Ribosomal protein bL9 from Alphaproteobacteria presents a binder with a mixed chemical problem. Its nonpolar patches lie among arginines, glutamines and exposed backbone, so a partner must cover the hydrocarbon without leaving buried polar groups unpaired.

Target sequence: MANIELILLQRVEKLGQMGELVKVKPGYARNFLLPQAKAVRATKVNKERFERERVQLEAQNLKRREEAERIAERVDGLAVTLIRQASEASALYGSVSSRDIAEAATAAGLGIERNQVLLVHPIKTLGISNVRVELHPEVHIQIKVNVARSQEEAEKQARGEAIAREEDEQLDIGPLFGQEEEEPAA

Starting minibinder, 65 residues: SKEEELEALDNIEFSLSFRLFMYLEEARERGLFSEEAIREIREALESHAKMVREFEKIREEIEAQ

Computed backbone of the complex, before any changes:
Amino acid sequence: MANIELILLQRVEKLGQMGELVKVKPGYARNFLLPQAKAVRATKVNKERFERERVQLEAQNLKRREEAERIAERVDGLAVTLIRQASEASALYGSVSSRDIAEAATAAGLGIERNQVLLVHPIKTLGISNVRVELHPEVHIQIKVNVARSQEEAEKQARGEAIAREEDEQLDIGPLFGQEEEEPAA
Amino acid sequence: SKEEELEALDNIEFSLSFRLFMYLEEARERGLFSEEAIREIREALESHAKMVREFEKIREEIEAQ
Repeated sequence: MANIELILLQRVEKLGQMGELVKVKPGYARNFLLPQAKAVRATKVNKERFERERVQLEAQNLKRREEAERIAERVDGLAVTLIRQASEASALYGSVSSRDIAEAATAAGLGIERNQVLLVHPIKTLGISNVRVELHPEVHIQIKVNVARSQEEAEKQARGEAIAREEDEQLDIGPLFGQEEEEPAA
Repeated sequence: SKEEELEALDNIEFSLSFRLFMYLEEARERGLFSEEAIREIREALESHAKMVREFEKIREEIEAQ
């Protein structure tokens, strides 16, 4: 069978770089490159279209990056609170997902979707977690997700977090495992 | 014509492939690895693979005319 000419959409090891024209066996194209969107067929129209899409996407990406950077300067470190029921061992009876965090952040004034929340595993315990949020592929922020049984508990947890961070800034690691951290009073 | 039908099919395949590629690149650059995101990526890849197979069948039918 004759080889098929493709345009690579991305670098493929031992084959070529993004935008390169390559000739491959039909089986490799049909079973690997095309199904995984690693390449497209190298027709005359597709070659011309690839160059236009590449240029347009680069221009749009720059605009989106600049907007994301402005937003990031205003909201990095944003704290959101989620009220959940938990056991006495602080384990949630359910979990906190990317969707829950996105909804809470949106309600707090940061309009994001669940696919922008970088959460490897759902949160299953009470407490404050630092969760990374992608505003743009090149612009990330971290938000604090405070999971508590009540608003009062959330406020206590937030005060405890602030005190712990001040101690860490001193870089006194001598008491890392033997020192009790002072909890803030109400 | 046969040539026009094949060109239209290739153009649609390009649109879907390039859009999926951009989606995958954005997810990779963002480090998007939640269980939900991984499932969505897997579903998108499976759907795309099905589409590629369907387009190959259609291409063969057009070439056989």

All structures and binding outcomes described here were computed, and none was measured experimentally.

In the starting design, the initial lead, the binder's first helix laid Phe14, Phe18 and Phe21 against the target. Its second helix covered target residues Leu34 through Ala37. All substitutions were made in the binder.

## Candidate 1

Phe14 to Leu, Met22 to Gln and Ala49 to Leu were together predicted to be strongly deleterious. Phe14 had nestled among target Val40, Asn46, Arg49 and Phe50, whereas Met22 and Ala49 only grazed the surface. The variant could not be placed reliably. Losing the broad aromatic face was a plausible cause, though not an isolated one.

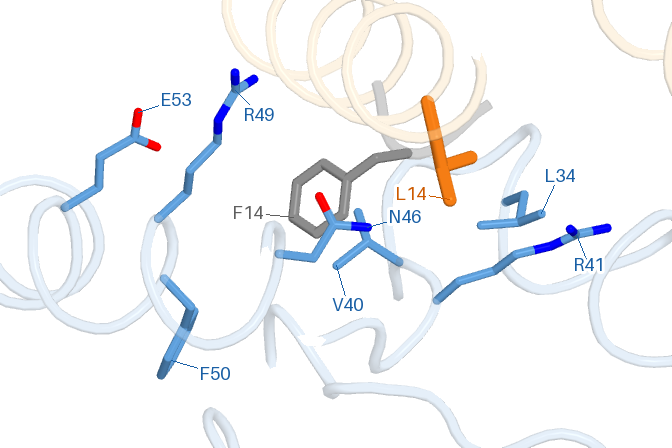
Phe14 to Leu near target Val40, Arg49 and Phe50, with the old side chain gray, the new one orange and target residues blue. Throughout, dashed lines are the polar contacts of just the one model drawn; the description keeps to bonds found in a majority of the models.

## Candidate 2

With Ser17 to Ala and Ala49 to Ile, the design was far less likely to bind, by the model. Ser17 had brushed target Leu9, Ala37 and Val40, and Ala49 lay beside target Pro35. No dependable complex emerged; branched isoleucine may have needed more room than was available.

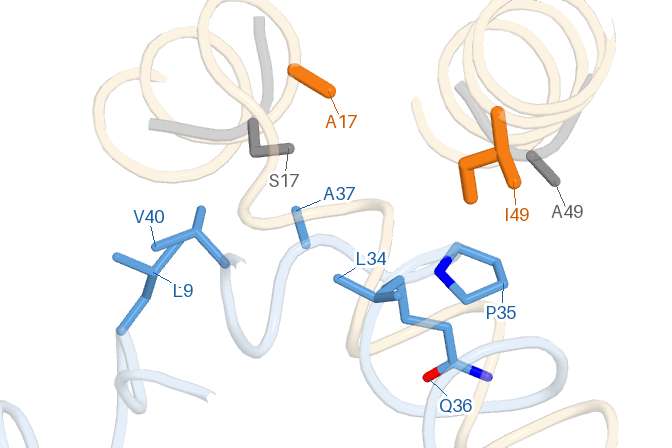
Ala49 to Ile and Ser17 to Ala, overlaid on the earlier pose near target Leu9, Pro35 and Ala37.

## Candidate 3

Asn11 to Ser with His48 to Tyr underperformed badly in silico. Asn11 had hydrogen-bonded to target Arg49, and His48 to the backbone of target Leu34. The new arrangement was uncertain, but a shorter serine and a longer tyrosine could each have spoiled that geometry.

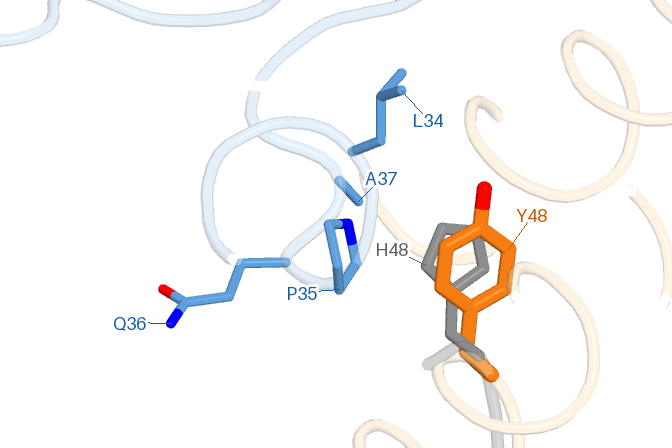
His48 to Tyr, overlaid on the earlier pose beside target Leu34 through Ala37.

## Candidate 4

The design carrying Glu40 to Gln and Leu45 to His was predicted to bind more weakly. Position 40 made no lasting contact in either form. Leu45 had rested against target Gln36, while histidine merely skimmed target Pro35. That lost packing may have outweighed a new salt bridge between binder Asp10 and target Arg41.

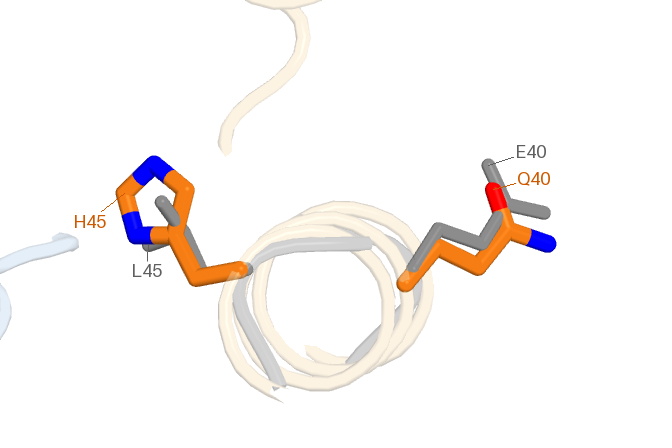
Leu45 to His and Glu40 to Gln, with the old binder overlaid on the new pose.

## Candidate 5

Phe14 to Met, Phe21 to Tyr and Glu35 to Asp were jointly predicted to be deleterious. Phe21 had lain against target Leu9, Gln10 and Met18, while Glu35 had no regular partner. Suspicion therefore fell on the aromatic positions, although no trustworthy structure was available to check this.

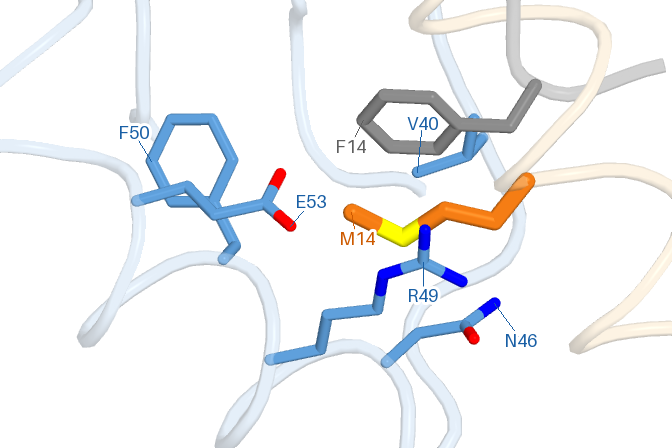
Phe14 to Met among target Val40, Asn46, Arg49 and Phe50.

## Candidate 6

Ser15 to Asp and His48 to Phe made binding much less likely, by the model. Ser15 had hydrogen-bonded to target Arg49. Aspartate might have paired with that arginine, but a phenyl ring could not reproduce the histidine's hydrogen bond to target Leu34. The binding mode was unresolved, and the starting design remained the current lead.

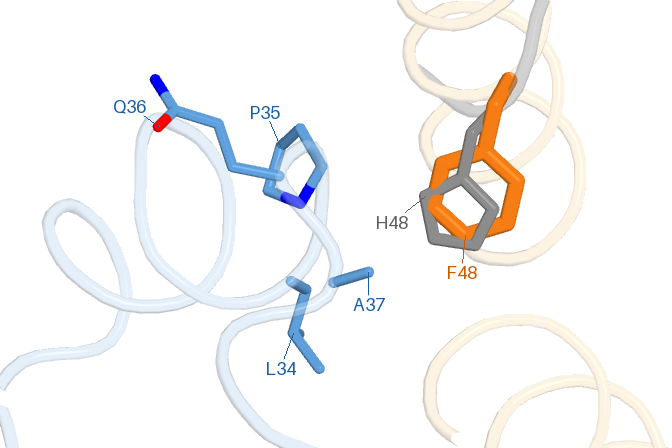
His48 to Phe, overlaid on the earlier pose beside target Leu34 through Ala37.

## Candidate 7

Glu26 to Asp, Arg30 to Lys and Ile38 to Arg gave a design predicted to bind more tightly. Where Glu26 had been unengaged, Asp26 hydrogen-bonded to target Gln60 and formed a salt bridge with target Arg64. Arg38 reached target Gly111, as isoleucine had not, while position 30 gave up its marginal contacts.

The binder also shifted, bringing Met22, Glu25 and Glu29 against target Gln56, Gln60 and Ile71, respectively. The shorter acid may have suited this position by holding its charge closer to the helix. All three substitutions passed into the current lead.

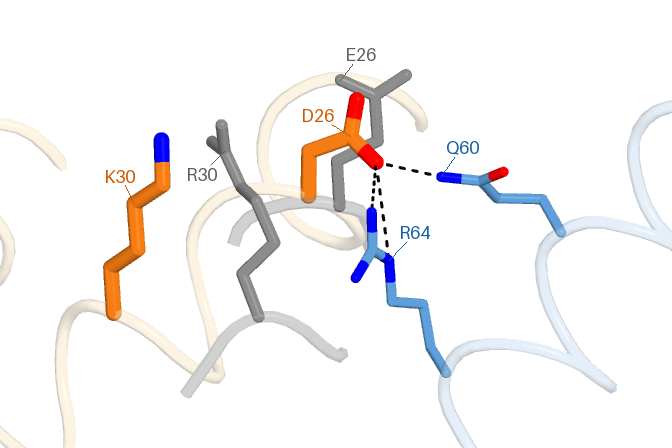
Glu26 to Asp and Arg30 to Lys with target Gln60 and Arg64, the old binder overlaid on the new pose.

## Candidate 8

Asp26 to Glu with Arg38 to Ile underperformed the current lead in silico. Both restored residues lost their target contacts, and binder Met22 and Glu25 withdrew from target Gln60. Lys30 alone was thus insufficient, implying that Asp26, Arg38 or both contributed to the earlier gain.

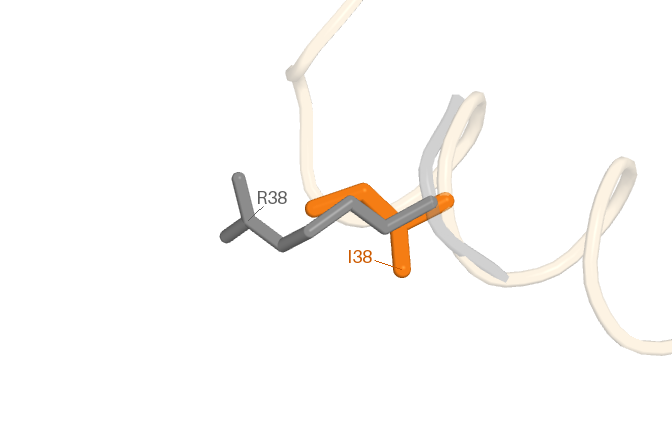
Arg38 to Ile, with the old binder overlaid on the new pose.

## Candidate 9

After Asp26 to Thr, Glu29 to Arg and His48 to Glu, the design was predicted to bind far more weakly. Asp26 and Glu29 had both paired with target Arg64. Arginine at 29 might have relieved repulsion from target Glu67, but the substitutions removed both acids along with the histidine that bonded to target Leu34. No reliable placement was found.

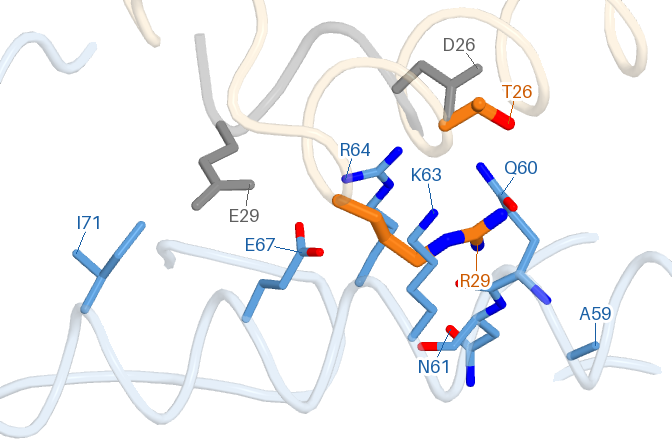
Glu29 to Arg and Asp26 to Thr, overlaid on the earlier pose near target Gln60, Arg64 and Glu67.

## Candidate 10

Ser17 to Ala and Arg38 to Lys were predicted to be highly deleterious in combination. Alanine kept serine's glancing contacts, but lysine failed to hold target Gly111, and binder Glu25 and Asp26 lost interactions with target Gln60. Positive charge alone may not have sufficed at 38, although a role for the missing serine hydroxyl could not be excluded.

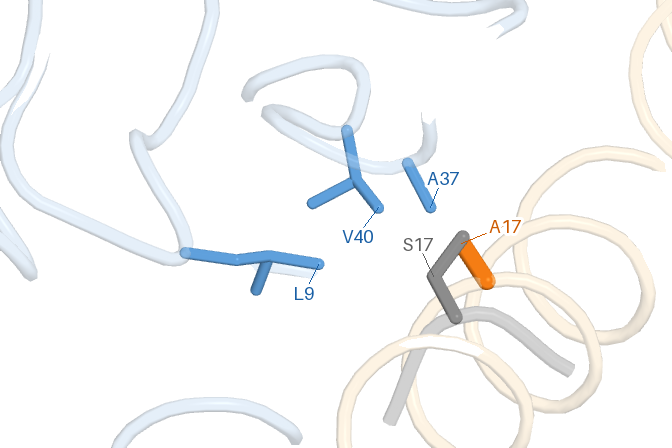
Ser17 to Ala beside target Leu9, Ala37 and Val40.

## Candidate 11

Leu20 to Tyr, Arg28 to Ile and Glu56 to Asn left the design far less likely to bind, by the model. Leu20 had covered target Ala37, and Glu56 had leaned on target Arg30 while pairing with target Arg41; Arg28 was peripheral. Without a credible complex, crowding at 20 and loss of the salt bridge remained conjectures.

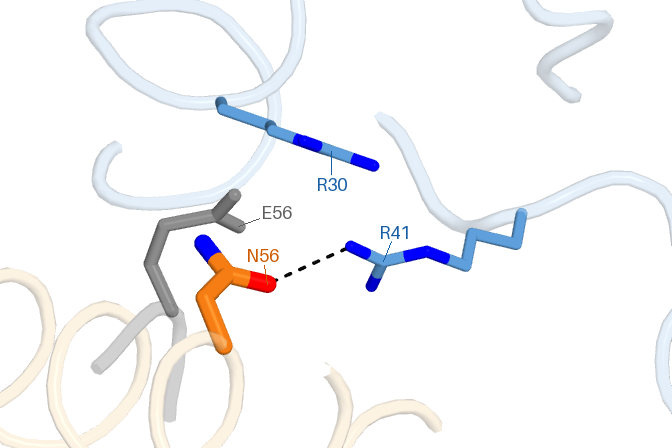
Glu56 to Asn beside target Arg30 and Arg41.

## Candidate 12

The combination of Asp10 to His, Ser17 to Leu and Glu25 to Leu greatly underperformed in silico. Asp10 had contacted target Thr43, and Glu25 had hydrogen-bonded to target His136. Leucine could not supply that bond and was perhaps too bulky at 17, but the variant's position was too uncertain to tell.

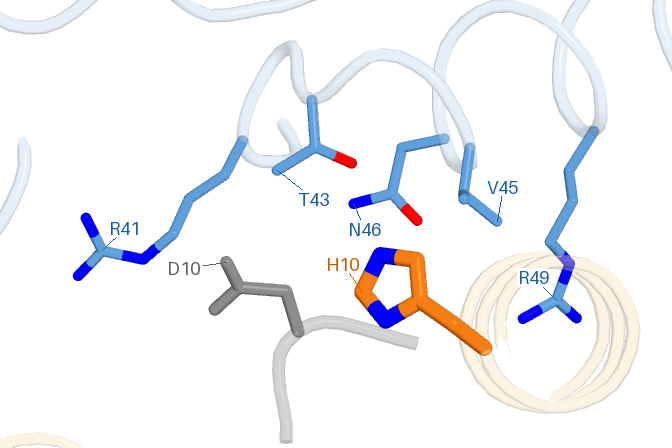
Asp10 to His, overlaid on the earlier pose near target Arg41, Thr43 and Asn46.

## Candidate 13

Phe21 to Asn and Glu25 to Gln were together predicted to be beneficial. Asn21 lost the ring's contact with target Leu57 but stayed against target Leu9, adding hydrogen bonds to target Gln10 and the Ala37 backbone. Gln25 remained on target Gln60 and traded the bond to target His136 for one to the backbone of target Asn61.

Amides both donate and accept hydrogen bonds, which probably suited these partly polar surroundings. The pair was carried forward into the current lead.

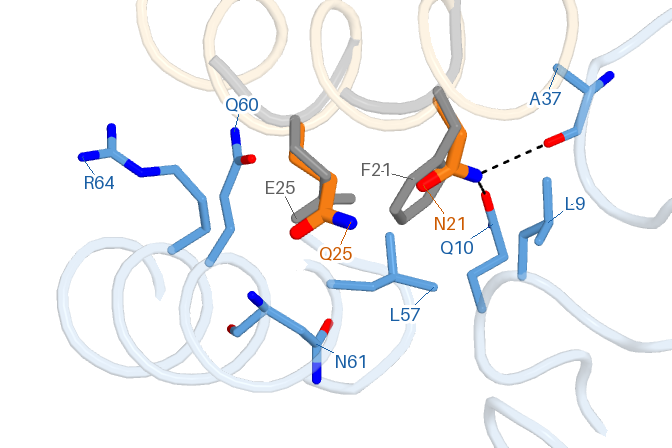
Phe21 to Asn and Glu25 to Gln among target Leu9, Gln10, Ala37, Gln60 and Asn61.

## Candidate 14

With Phe14 to Met, Leu32 to Asn and Phe33 to Ala, the design was predicted to bind much more weakly. Met14 retained phenylalanine's partners. Position 32, however, lost its packing against target Ile71, Leu110 and Leu135 and its backbone hydrogen bond with target Gly111, while Ala33 fell short of target Ile71. Binder Gln25 also released target Asn61. Uncovering the nonpolar patch seemed the likeliest cause.

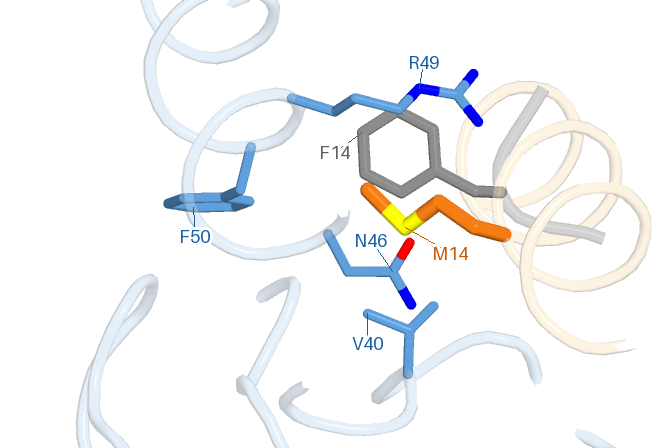
Phe14 to Met beside target Val40, Asn46, Arg49 and Phe50.

## Candidate 15

Glu7 to Ile with Arg38 to Asn underperformed in silico. Glu7 had lain against target Val45 and Arg38 against target Gly111, and both contacts became faint. The shorter replacements may have lacked the necessary reach.

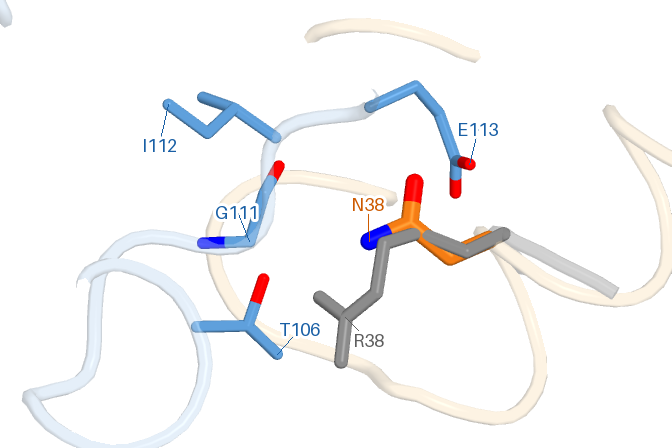
Arg38 to Asn near target Gly111, Ile112 and Glu113.

## The preferred design and the site's requirements

Candidate 13 was the best overall and far outperformed the start in silico. It combined Phe21 to Asn, Glu25 to Gln, Glu26 to Asp, Arg30 to Lys and Ile38 to Arg.

Final sequence: SKEEELEALDNIEFSLSFRLNMYLQDAREKGLFSEEARREIREALESHAKMVREFEKIREEIEAQ

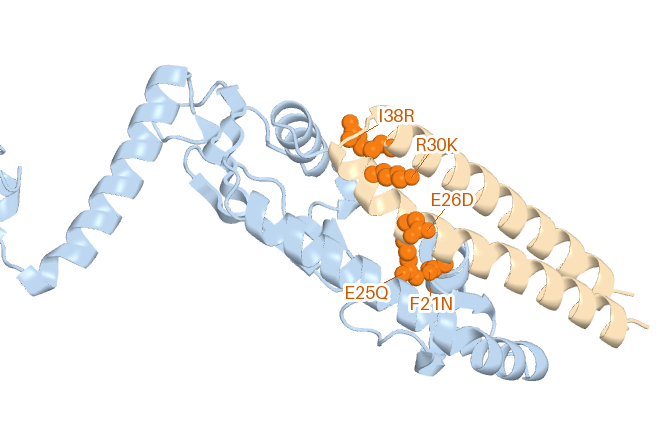
The final complex, with the target pale blue, the binder pale orange and side chains differing from the start as orange spheres.

The predictions favored nonpolar anchors spread along the binder's first helix: Phe14 against target Val40 and Phe50, Phe18 and Met22 against target Leu57, and Leu32 and Phe33 around target Ile71. Among these they favored well-matched polar groups, with Asn11 and Ser15 for target Arg49, amides at 21 and 25 for exposed target backbone, and acids at 26 and 29 for target Arg64. On the second helix they favored a long arginine at 38, leucine at 45, a hydrogen-bonding histidine at 48 and an acid at 56 for target Arg41.

Designs fared worse in the model when they enlarged positions 17 or 49, replaced His48 or Arg38, removed acids facing target arginines, or trimmed the nonpolar anchors. Because substitutions always came in groups, each of these single-position preferences remained an inference.